User: Which surface of the phage XkdN-like protein from Bacillota does this nanobody cover?

Target: MSLTAFLKENVPNPFDEVNFVVSERFRDENGDPVAWKLRAMNPEKSLLSSDNAMCIDKKGNADFKVSAYYKNIVVNSVVFPNLYDKSLQDSYNVMSPDDLLNVMLNSREFNRLLKKCQEINGLDKDFDILKDEVKN

Starting nanobody: QVQLQESGGGLVQAGGSLRLSCAGSGRTSSILLMAWFRQAPGKEREFVSSIILAFGDTVYRDSVKGRFTIARDNAANAVYLQMNSLKPEDTAVYYCAAVLSDSDPWYWGQGTQVTVSS

A model of the two together, with the target as the first chain:
């Protein structure tokens, strides 16, 4: 059975960057809105997003913070601006990507960004575990 | 409102296998994560495994890693827990749970008994 269908040159890149104007407040020197650059997560980043939202204690109790999970997806999907950049974080007087998003964006802007990140990662579809539209 | 129903429990000898299934009804399209918990007699209920439905990302309790597999079964439109290399200490009532949002309660099934004999 040939592997030709799976060769990189024959398959579209699943991690192509997507440009998205989160807010028109971010403008370049010409006064034009600057798009953010987003990319679908690879499997490692996807696992980290869920692992970091799950808390399991030594007794086996678990809690899962859905809001933290979605924030992790945003942090792990943004390529530009670099949310880890120290000078950017310093300009907002924060020390983490999570805190940066909280002060850099209002709720409407964050929701727009979140919705786009969900779309590029395939989370924007209505999933029903009992009536799944996703191909096996 | 989500209703969950487990199936597949039973009696099995040590080293054997069982497959548990969890079927849901109600607002199942809003479920983000499905999980399995278990409770042995005289012990607190404990996390076993979870799966993010959209991505298939899984988390396992350390003691079951390599032996248990959680997955979506799209052919049966269910979530299952494949339990291999079962040990007597895996004996418990196994519960299915669903997570939708931080403002929703966790939804729980009624449980299914798994008994592993020596």
């Amino acid at each position: 059975m040939s592997l030709t269908a799976f060769l990189k040159e024959n398959v579209p890149n699943p991690f192509d960057e997507v440009n998205f104007v989160v807010s028109e407040r971010f403008r370049d020197e010409n006064g034009d809105p600057v798009a953010w650059k987003l990319r679908a997560m690879n499997p490692e980043k996807s696992l980290l997003s869920s692992d970091n939202a799950m808390c399991i204690d030594k007794k086996g109790n678990a809690d899962f913070k859905v809001s933290a999970y979605y924030k992790n997806i945003v942090v792990n999907s943004v390529v530009f601006p670099n949310l880890y950049d120290k000078s950017l974080q310093d300009s907002y007087n924060v020390m983490s990507p999570d805190d940066l998003l909280n002060v850099m964006l209002n709720s409407r802007e964050f929701n727009r960004l979140l919705k786009k990140c969900q779309e590029i990662n395939g989370l924007d579809k209505d999933f029903d575990i009992l009536k799944d539209e996703v191909k096996n | 409102q989500v209703q969950l129903q487990e199936s597949g429990g039973g009696l099995v000898q040590a080293g054997g296998s069982l497959r548990l299934s969890c079927a849901g009804s109600g607002r199942t399209s809003s479920i983000l994560l499905m999980a399995w918990f278990r409770q042995a007699p005289g012990k607190e209920r404990e996390f076993v495994s979870s799966i993010i439905l959209a991505f298939g990302d899984t988390v396992y309790r350390d003691s079951v890693k390599g032996r248990f597999t959680i997955a979506r079964d799209n052919a049966a439109n269910a979530v299952y827990l494949q339990m291999n290399s079962l040990k007597p200490e895996d004996t418990a009532v196994y519960y299915c749970a669903a997570v939708l949002s931080d403002s929703d309660p966790w939804y729980w099934g009624q449980g299914t008994q798994v008994t592993v004999s020596s």

Reply: It covers two helical stretches, the strands between them and a loop near the target's C-terminus, using its three CDR loops and some framework. All structures and binding outcomes here are computed, not measured. Numbering runs sequentially along each chain, without an antibody scheme. Each trial changes the reference, the best nanobody so far.

User: The first trial puts asparagine in place of both Phe55 in CDR2 and Ser101 in CDR3. Phe55 rests on the target's Met41, Asn121 and Leu123, while Ser101 grazes its Val66.

Reply: The pair is expected to enhance affinity and becomes the reference. The pose shifts: Asn55 hydrogen-bonds to the target's Ser46 and still touches Leu123, and Asn101 makes a backbone hydrogen bond with target Tyr70. These polar links may help, though neither change is tested alone.

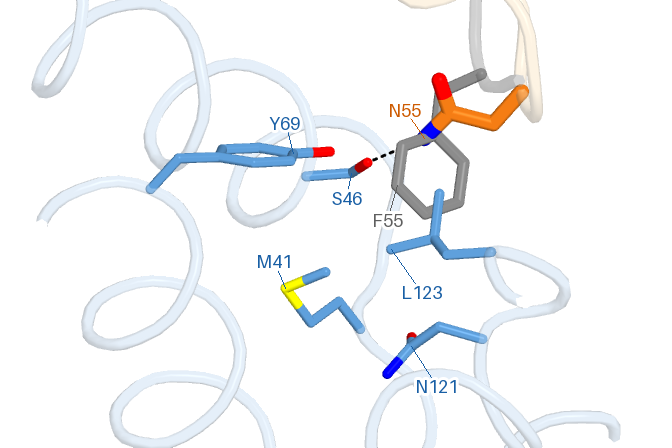
Asparagine (orange) in place of Phe55 (gray), with the target's Met41, Ser46, Asn121 and Leu123 (blue). Each close-up shows one of several predicted models, with close polar atoms joined by dashes; some don't hold up in repeat predictions, and the text doesn't count them.

User: What about asparagine in place of Asp57 and lysine in place of Asn101? Asp57, in CDR2, bonds to target Ser46 and touches Leu47; Asn101 has that Tyr70 bond.

Reply: Together they are expected to enhance affinity, and both are carried forward. Asn57 adds a hydrogen bond to the target's Ser46 backbone, plausibly because an amide can donate where a carboxylate cannot. Lys101 keeps the backbone bond and forms a salt bridge with target Asp126.

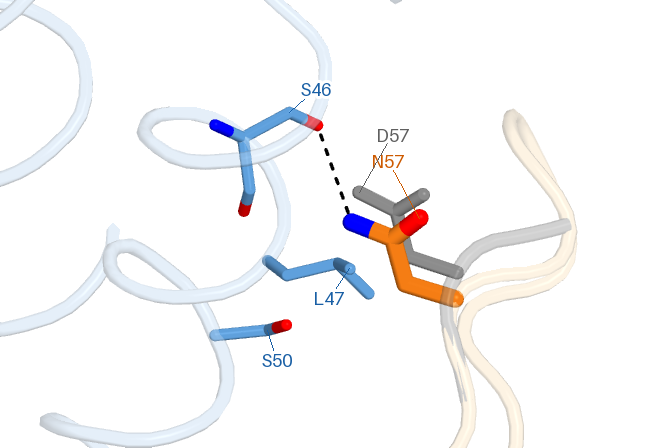
Asparagine in place of Asp57, beside target Ser46, Leu47 and Ser50.

User: Next come leucine in place of Asn55, which bonds to target Ser46, and isoleucine in place of Val99, a CDR3 residue against target Phe64.

Reply: A large reduction in affinity is expected, so the reference stands. Ile99 still meets the target's Phe64 and Leu55 its Leu123, but leucine cannot make the Ser46 bond. That loss or the extra bulk at 99 could be responsible.

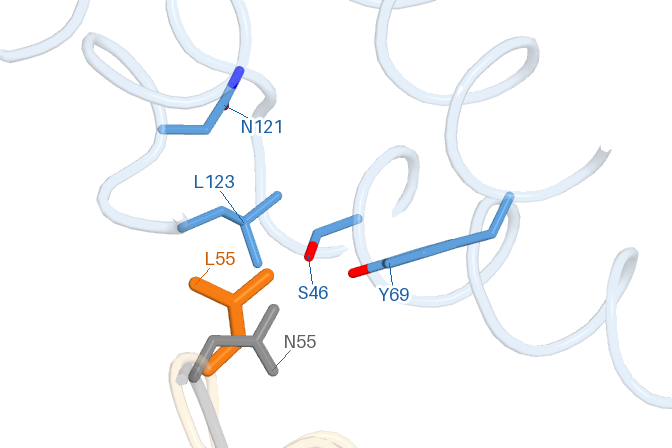
Leucine in place of Asn55, near target Ser46 and Leu123.

User: And glycine in place of Leu33, which reaches from CDR1 to target Phe64?

Reply: This is expected to reduce affinity sharply. Gly33 has no lasting contact with the target, and several contacts elsewhere disappear. Leucine probably fills a hydrophobic space that glycine leaves empty.

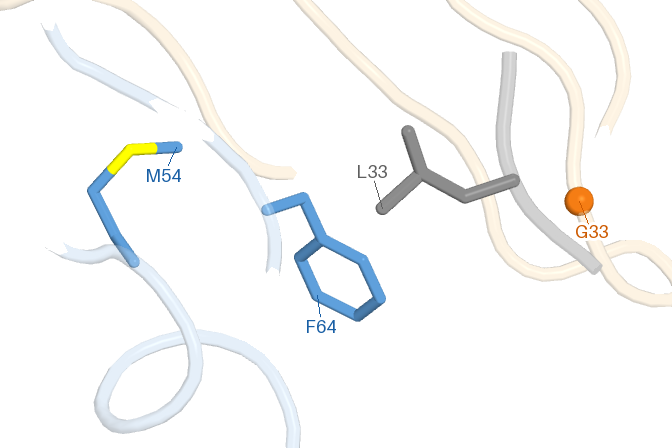
Glycine in place of Leu33, with target Met54 and Phe64.

User: Suppose arginine goes in place of both Leu32 and Trp106. Leu32, in CDR1, lies against target Phe64, Val66 and Tyr69; Trp106, in CDR3, touches target Ala62 and bonds to its backbone.

Reply: The pair is expected to reduce affinity greatly, and no reliable binding arrangement emerges. Charges probably suit these nonpolar surfaces poorly, but the two effects cannot be separated.

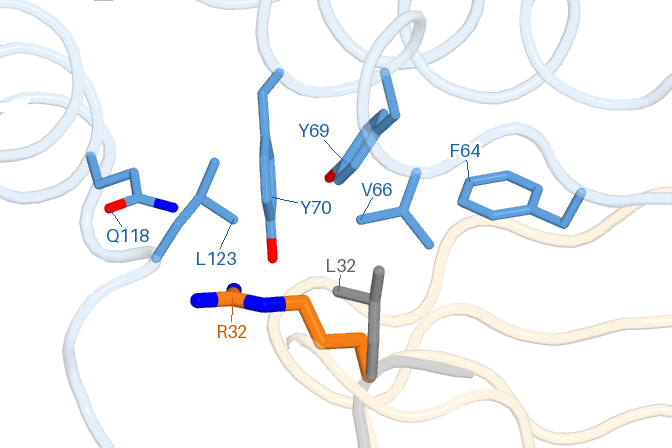
Arginine in place of Leu32, overlaid on the earlier pose near target Phe64, Val66 and Tyr69.

User: How does aspartate in place of Ser29 fare? That CDR1 serine only brushes target Asp126 and Asp128.

Reply: Expected affinity is about the same, and the reference stays. Asp29 makes no steady contact, perhaps remaining far enough from those acids to avoid repulsion.

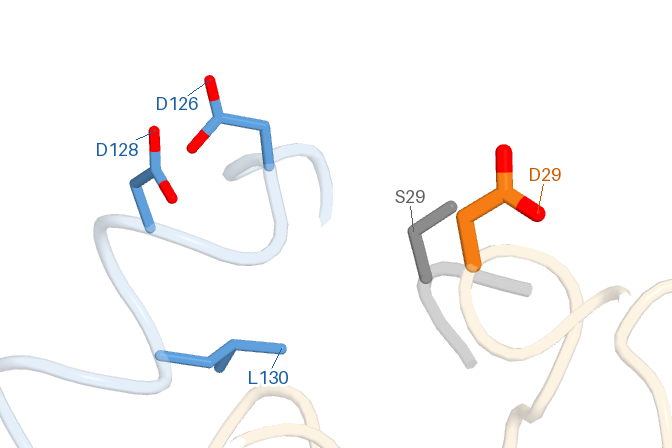
Aspartate in place of Ser29, near target Asp126, Asp128 and Leu130.

User: And aspartate in place of Ser103, in CDR3, which skims target Val66?

Reply: It is expected to leave affinity essentially unchanged. Asp103 is just as peripheral and probably faces solvent.

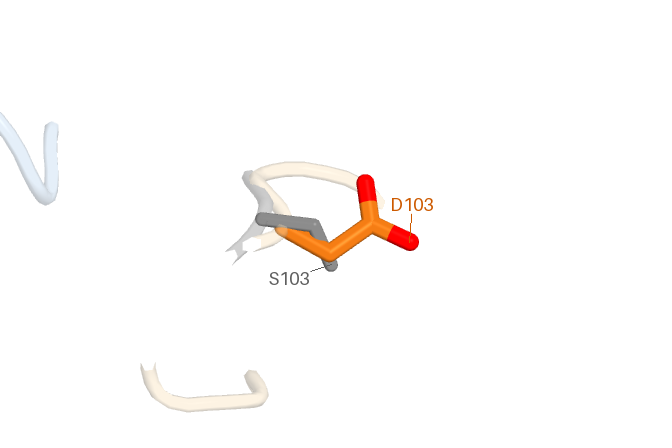
Aspartate in place of Ser103, with no target residue close enough to draw.

User: Consider glutamine in place of Gly26, a CDR1 residue clear of the target, with arginine in place of Lys101, the partner of target Tyr70 and Asp126.

Reply: Little difference in affinity is expected, and neither is kept. Gln26 also stays clear. Arg101 retains the Tyr70 bond and trades the salt bridge for hydrogen bonds to the target's backbone at Leu123 and Lys125, possibly an even exchange.

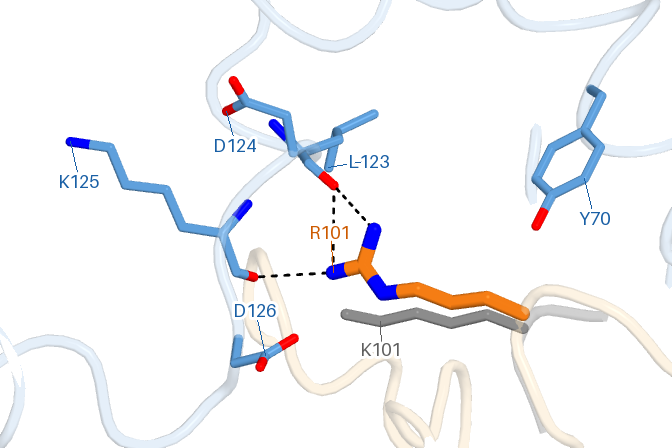
Arginine in place of Lys101, among target Tyr70, Leu123, Lys125 and Asp126.

User: What happens with leucine in place of Val59, which sits in CDR2 against target Asp51?

Reply: The change is expected to enhance affinity, making this the new reference. Leu59 lies against the target's Met54, and the binder's Leu33 and Trp106 now touch that methionine too. The longer side chain seems to leave an acidic neighbor for a better-matched hydrophobic cluster.

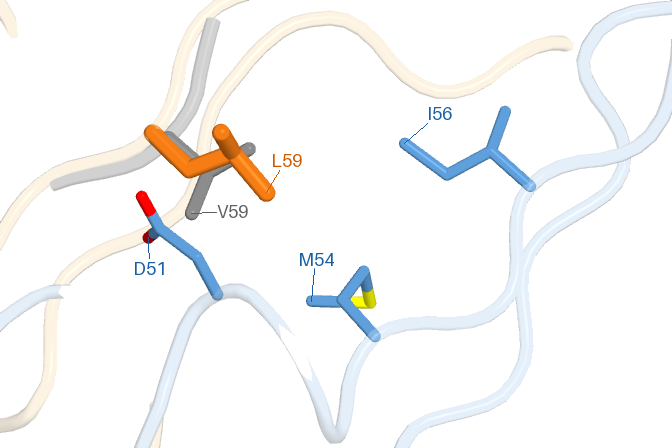
Leucine in place of Val59, with target Asp51, Met54 and Ile56.

User: Now take isoleucine in place of Leu32 and phenylalanine in place of Asn55. Leu32 touches target Phe64, Val66 and Tyr69, and Asn55 meets target Ser46 and Leu123.

Reply: These are expected to reduce affinity considerably. Ile32 misses the target's Val66, and Phe55 touches its Ser46, Tyr69 and Leu123 without the hydrogen bond. Framework Glu44 also loses its links to target Lys59 and Asn61. Either change could be unsettling the fit.

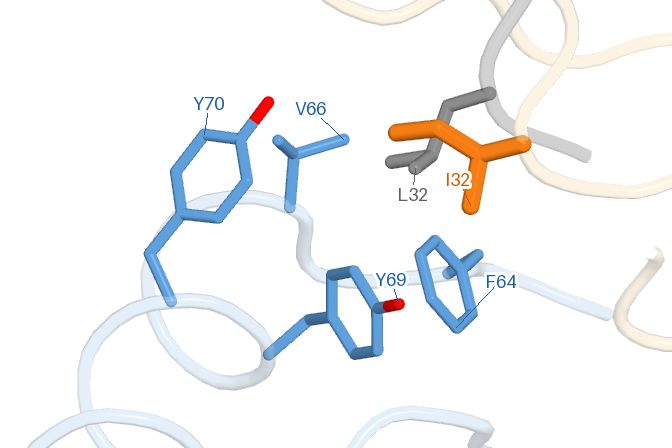
Isoleucine in place of Leu32, facing target Phe64, Val66, Tyr69 and Tyr70.

User: What of asparagine in place of Thr28 and threonine in place of Asn57? Thr28, in CDR1, bonds to target Asp128 and touches Leu130; Asn57 bonds to target Ser46 and touches Leu47.

Reply: The combination is expected to reduce affinity and is not kept. Both new residues still touch the target, but the hydrogen bonds to its Asp128 and Ser46 are gone, which likely explains the decline.

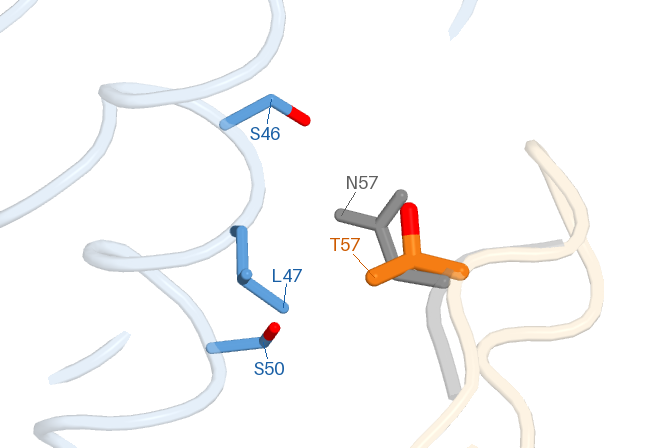
Threonine in place of Asn57, near target Ser46, Leu47 and Ser50.

User: Then arginine in place of Met34, a CDR1 residue grazing target Ile129, with aspartate in place of Asn57, the partner of target Ser46?

Reply: Affinity is expected to hold roughly level, so the reference remains. Arg34 makes no stable contact. Asp57 loses the bond to the target's Ser46 backbone but keeps the other Ser46 bond, which may be enough.

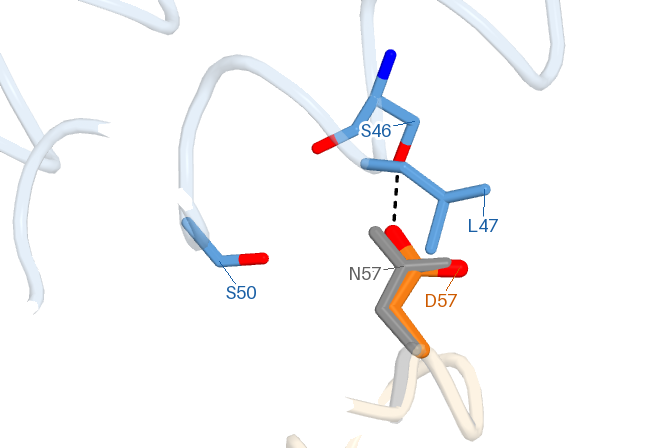
Aspartate in place of Asn57, alongside target Ser46, Leu47 and Ser50.

User: How about leucine in place of Lys101, which engages target Tyr70 and Asp126, and serine in place of Asp104, which bonds from CDR3 to the target's Val66 backbone?

Reply: No real shift in affinity is expected, and neither carries forward. Leu101 keeps the backbone bond with target Tyr70, while Ser104 bonds to the target's backbone at Phe64 and Val66. The salt bridge seems dispensable, unless serine compensates.

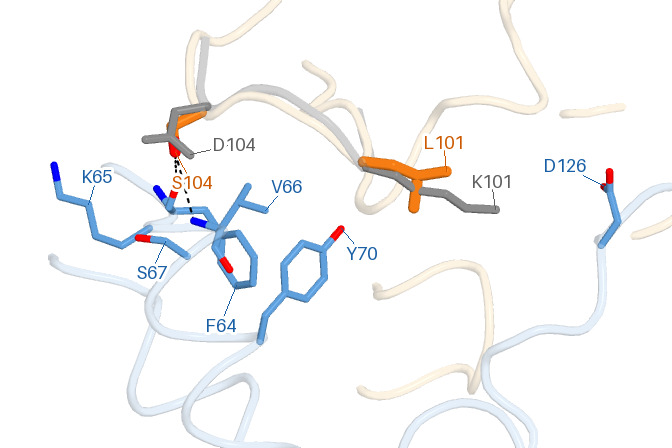
Leucine in place of Lys101 and serine in place of Asp104, with target Phe64, Val66, Tyr70 and Asp126.

User: Take valine in place of Asn57, again at target Ser46, and aspartate in place of Val99, against target Phe64.

Reply: A steep reduction in affinity is expected, with no trustworthy pose. Valine's side chain cannot hydrogen-bond, and aspartate would press a charge against an aromatic ring; either might be the cause.

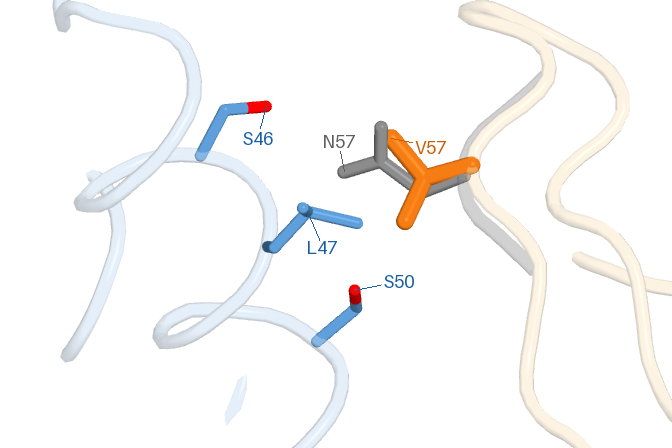
Valine in place of Asn57, superimposed on the earlier pose beside target Ser46, Leu47 and Ser50.

User: And methionine in place of Leu33 with serine in place of Ile52? Leu33 touches target Met54 and Phe64, and Ile52, in CDR2, touches target Ser50, Phe64 and Tyr69.

Reply: They are expected to reduce affinity by a wide margin, and the nanobody cannot be placed with confidence. Serine presumably strips hydrophobic cover from the target's aromatic rings, though methionine may also fit badly.

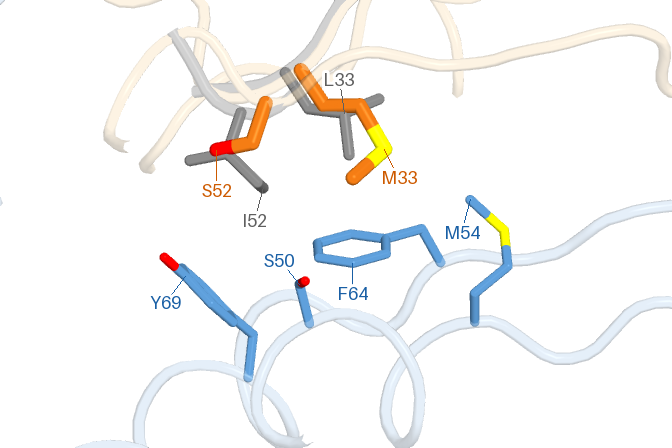
Methionine in place of Leu33 and serine in place of Ile52, with target Ser50, Met54, Phe64 and Tyr69.

User: What does phenylalanine in place of Leu33 do by itself, at target Met54 and Phe64?

Reply: It is expected to reduce affinity severely. Phe33 touches both, but the binder's Leu32 and Val99 lose target Phe64, and Trp106 loses target Met54. The ring apparently crowds out its neighbors. With the glycine result, this suggests a space sized for leucine.

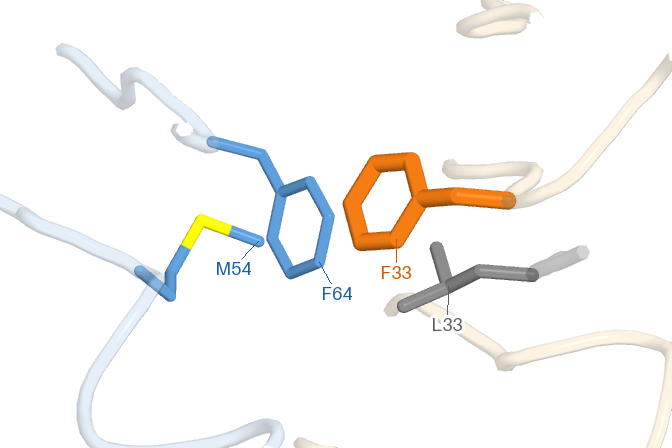
Phenylalanine in place of Leu33, against target Met54 and Phe64.

User: What about glycine in place of Ser29 and aspartate in place of Ser103? The former brushes target Asp126 and Asp128, the latter target Val66.

Reply: Expected affinity barely moves, and the reference is retained. Both positions still only skim the target, which probably explains their tolerance.

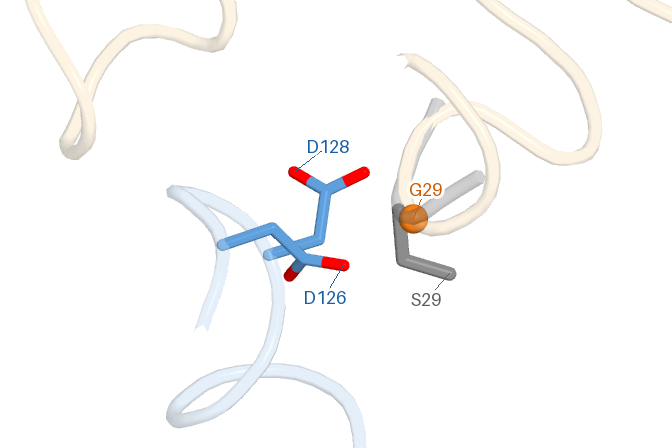
Glycine in place of Ser29, near target Asp126 and Asp128.

User: Which design comes out best overall?

Reply: The reference from the ninth trial, carrying Asn55, Asn57, Leu59 and Lys101. Its interface is predicted with confidence, and it is expected to enhance affinity greatly over the start.

Final nanobody: QVQLQESGGGLVQAGGSLRLSCAGSGRTSSILLMAWFRQAPGKEREFVSSIILANGNTLYRDSVKGRFTIARDNAANAVYLQMNSLKPEDTAVYYCAAVLKDSDPWYWGQGTQVTVSS

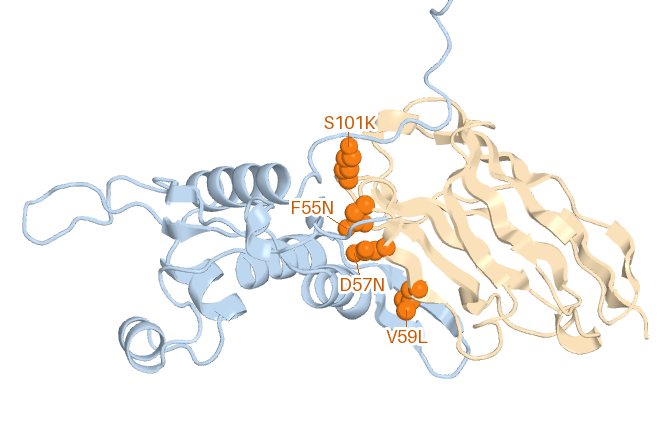
The final complex, with the target pale blue, the binder pale orange and side chains that differ from the start as orange spheres.

User: So what does this target want from a binder?

Reply: The predictions favor closely fitted hydrophobic side chains over the target's Met54, Phe64 and Tyr69. The clearest evidence is for leucine at binder positions 33 and 59. The binder's Leu32, Ile52, Val99 and Trp106 complete that patch, although they are changed only in pairs. Framework Phe37 and Phe47, never varied, cover the target's strands.

Near target Ser46, the predictions favor hydrogen-bonding side chains: asparagine at binder position 55, and asparagine or aspartate at 57. Binder position 101 keeps its backbone bond with target Tyr70 across quite different side chains, and positions 29 and 103 tolerate the changes tried.

Avoid glycine or phenylalanine at binder position 33. Judging from the paired changes, also avoid putting charges into the hydrophobic patch, shrinking Ile52, or giving up the hydrogen bonds to target Ser46.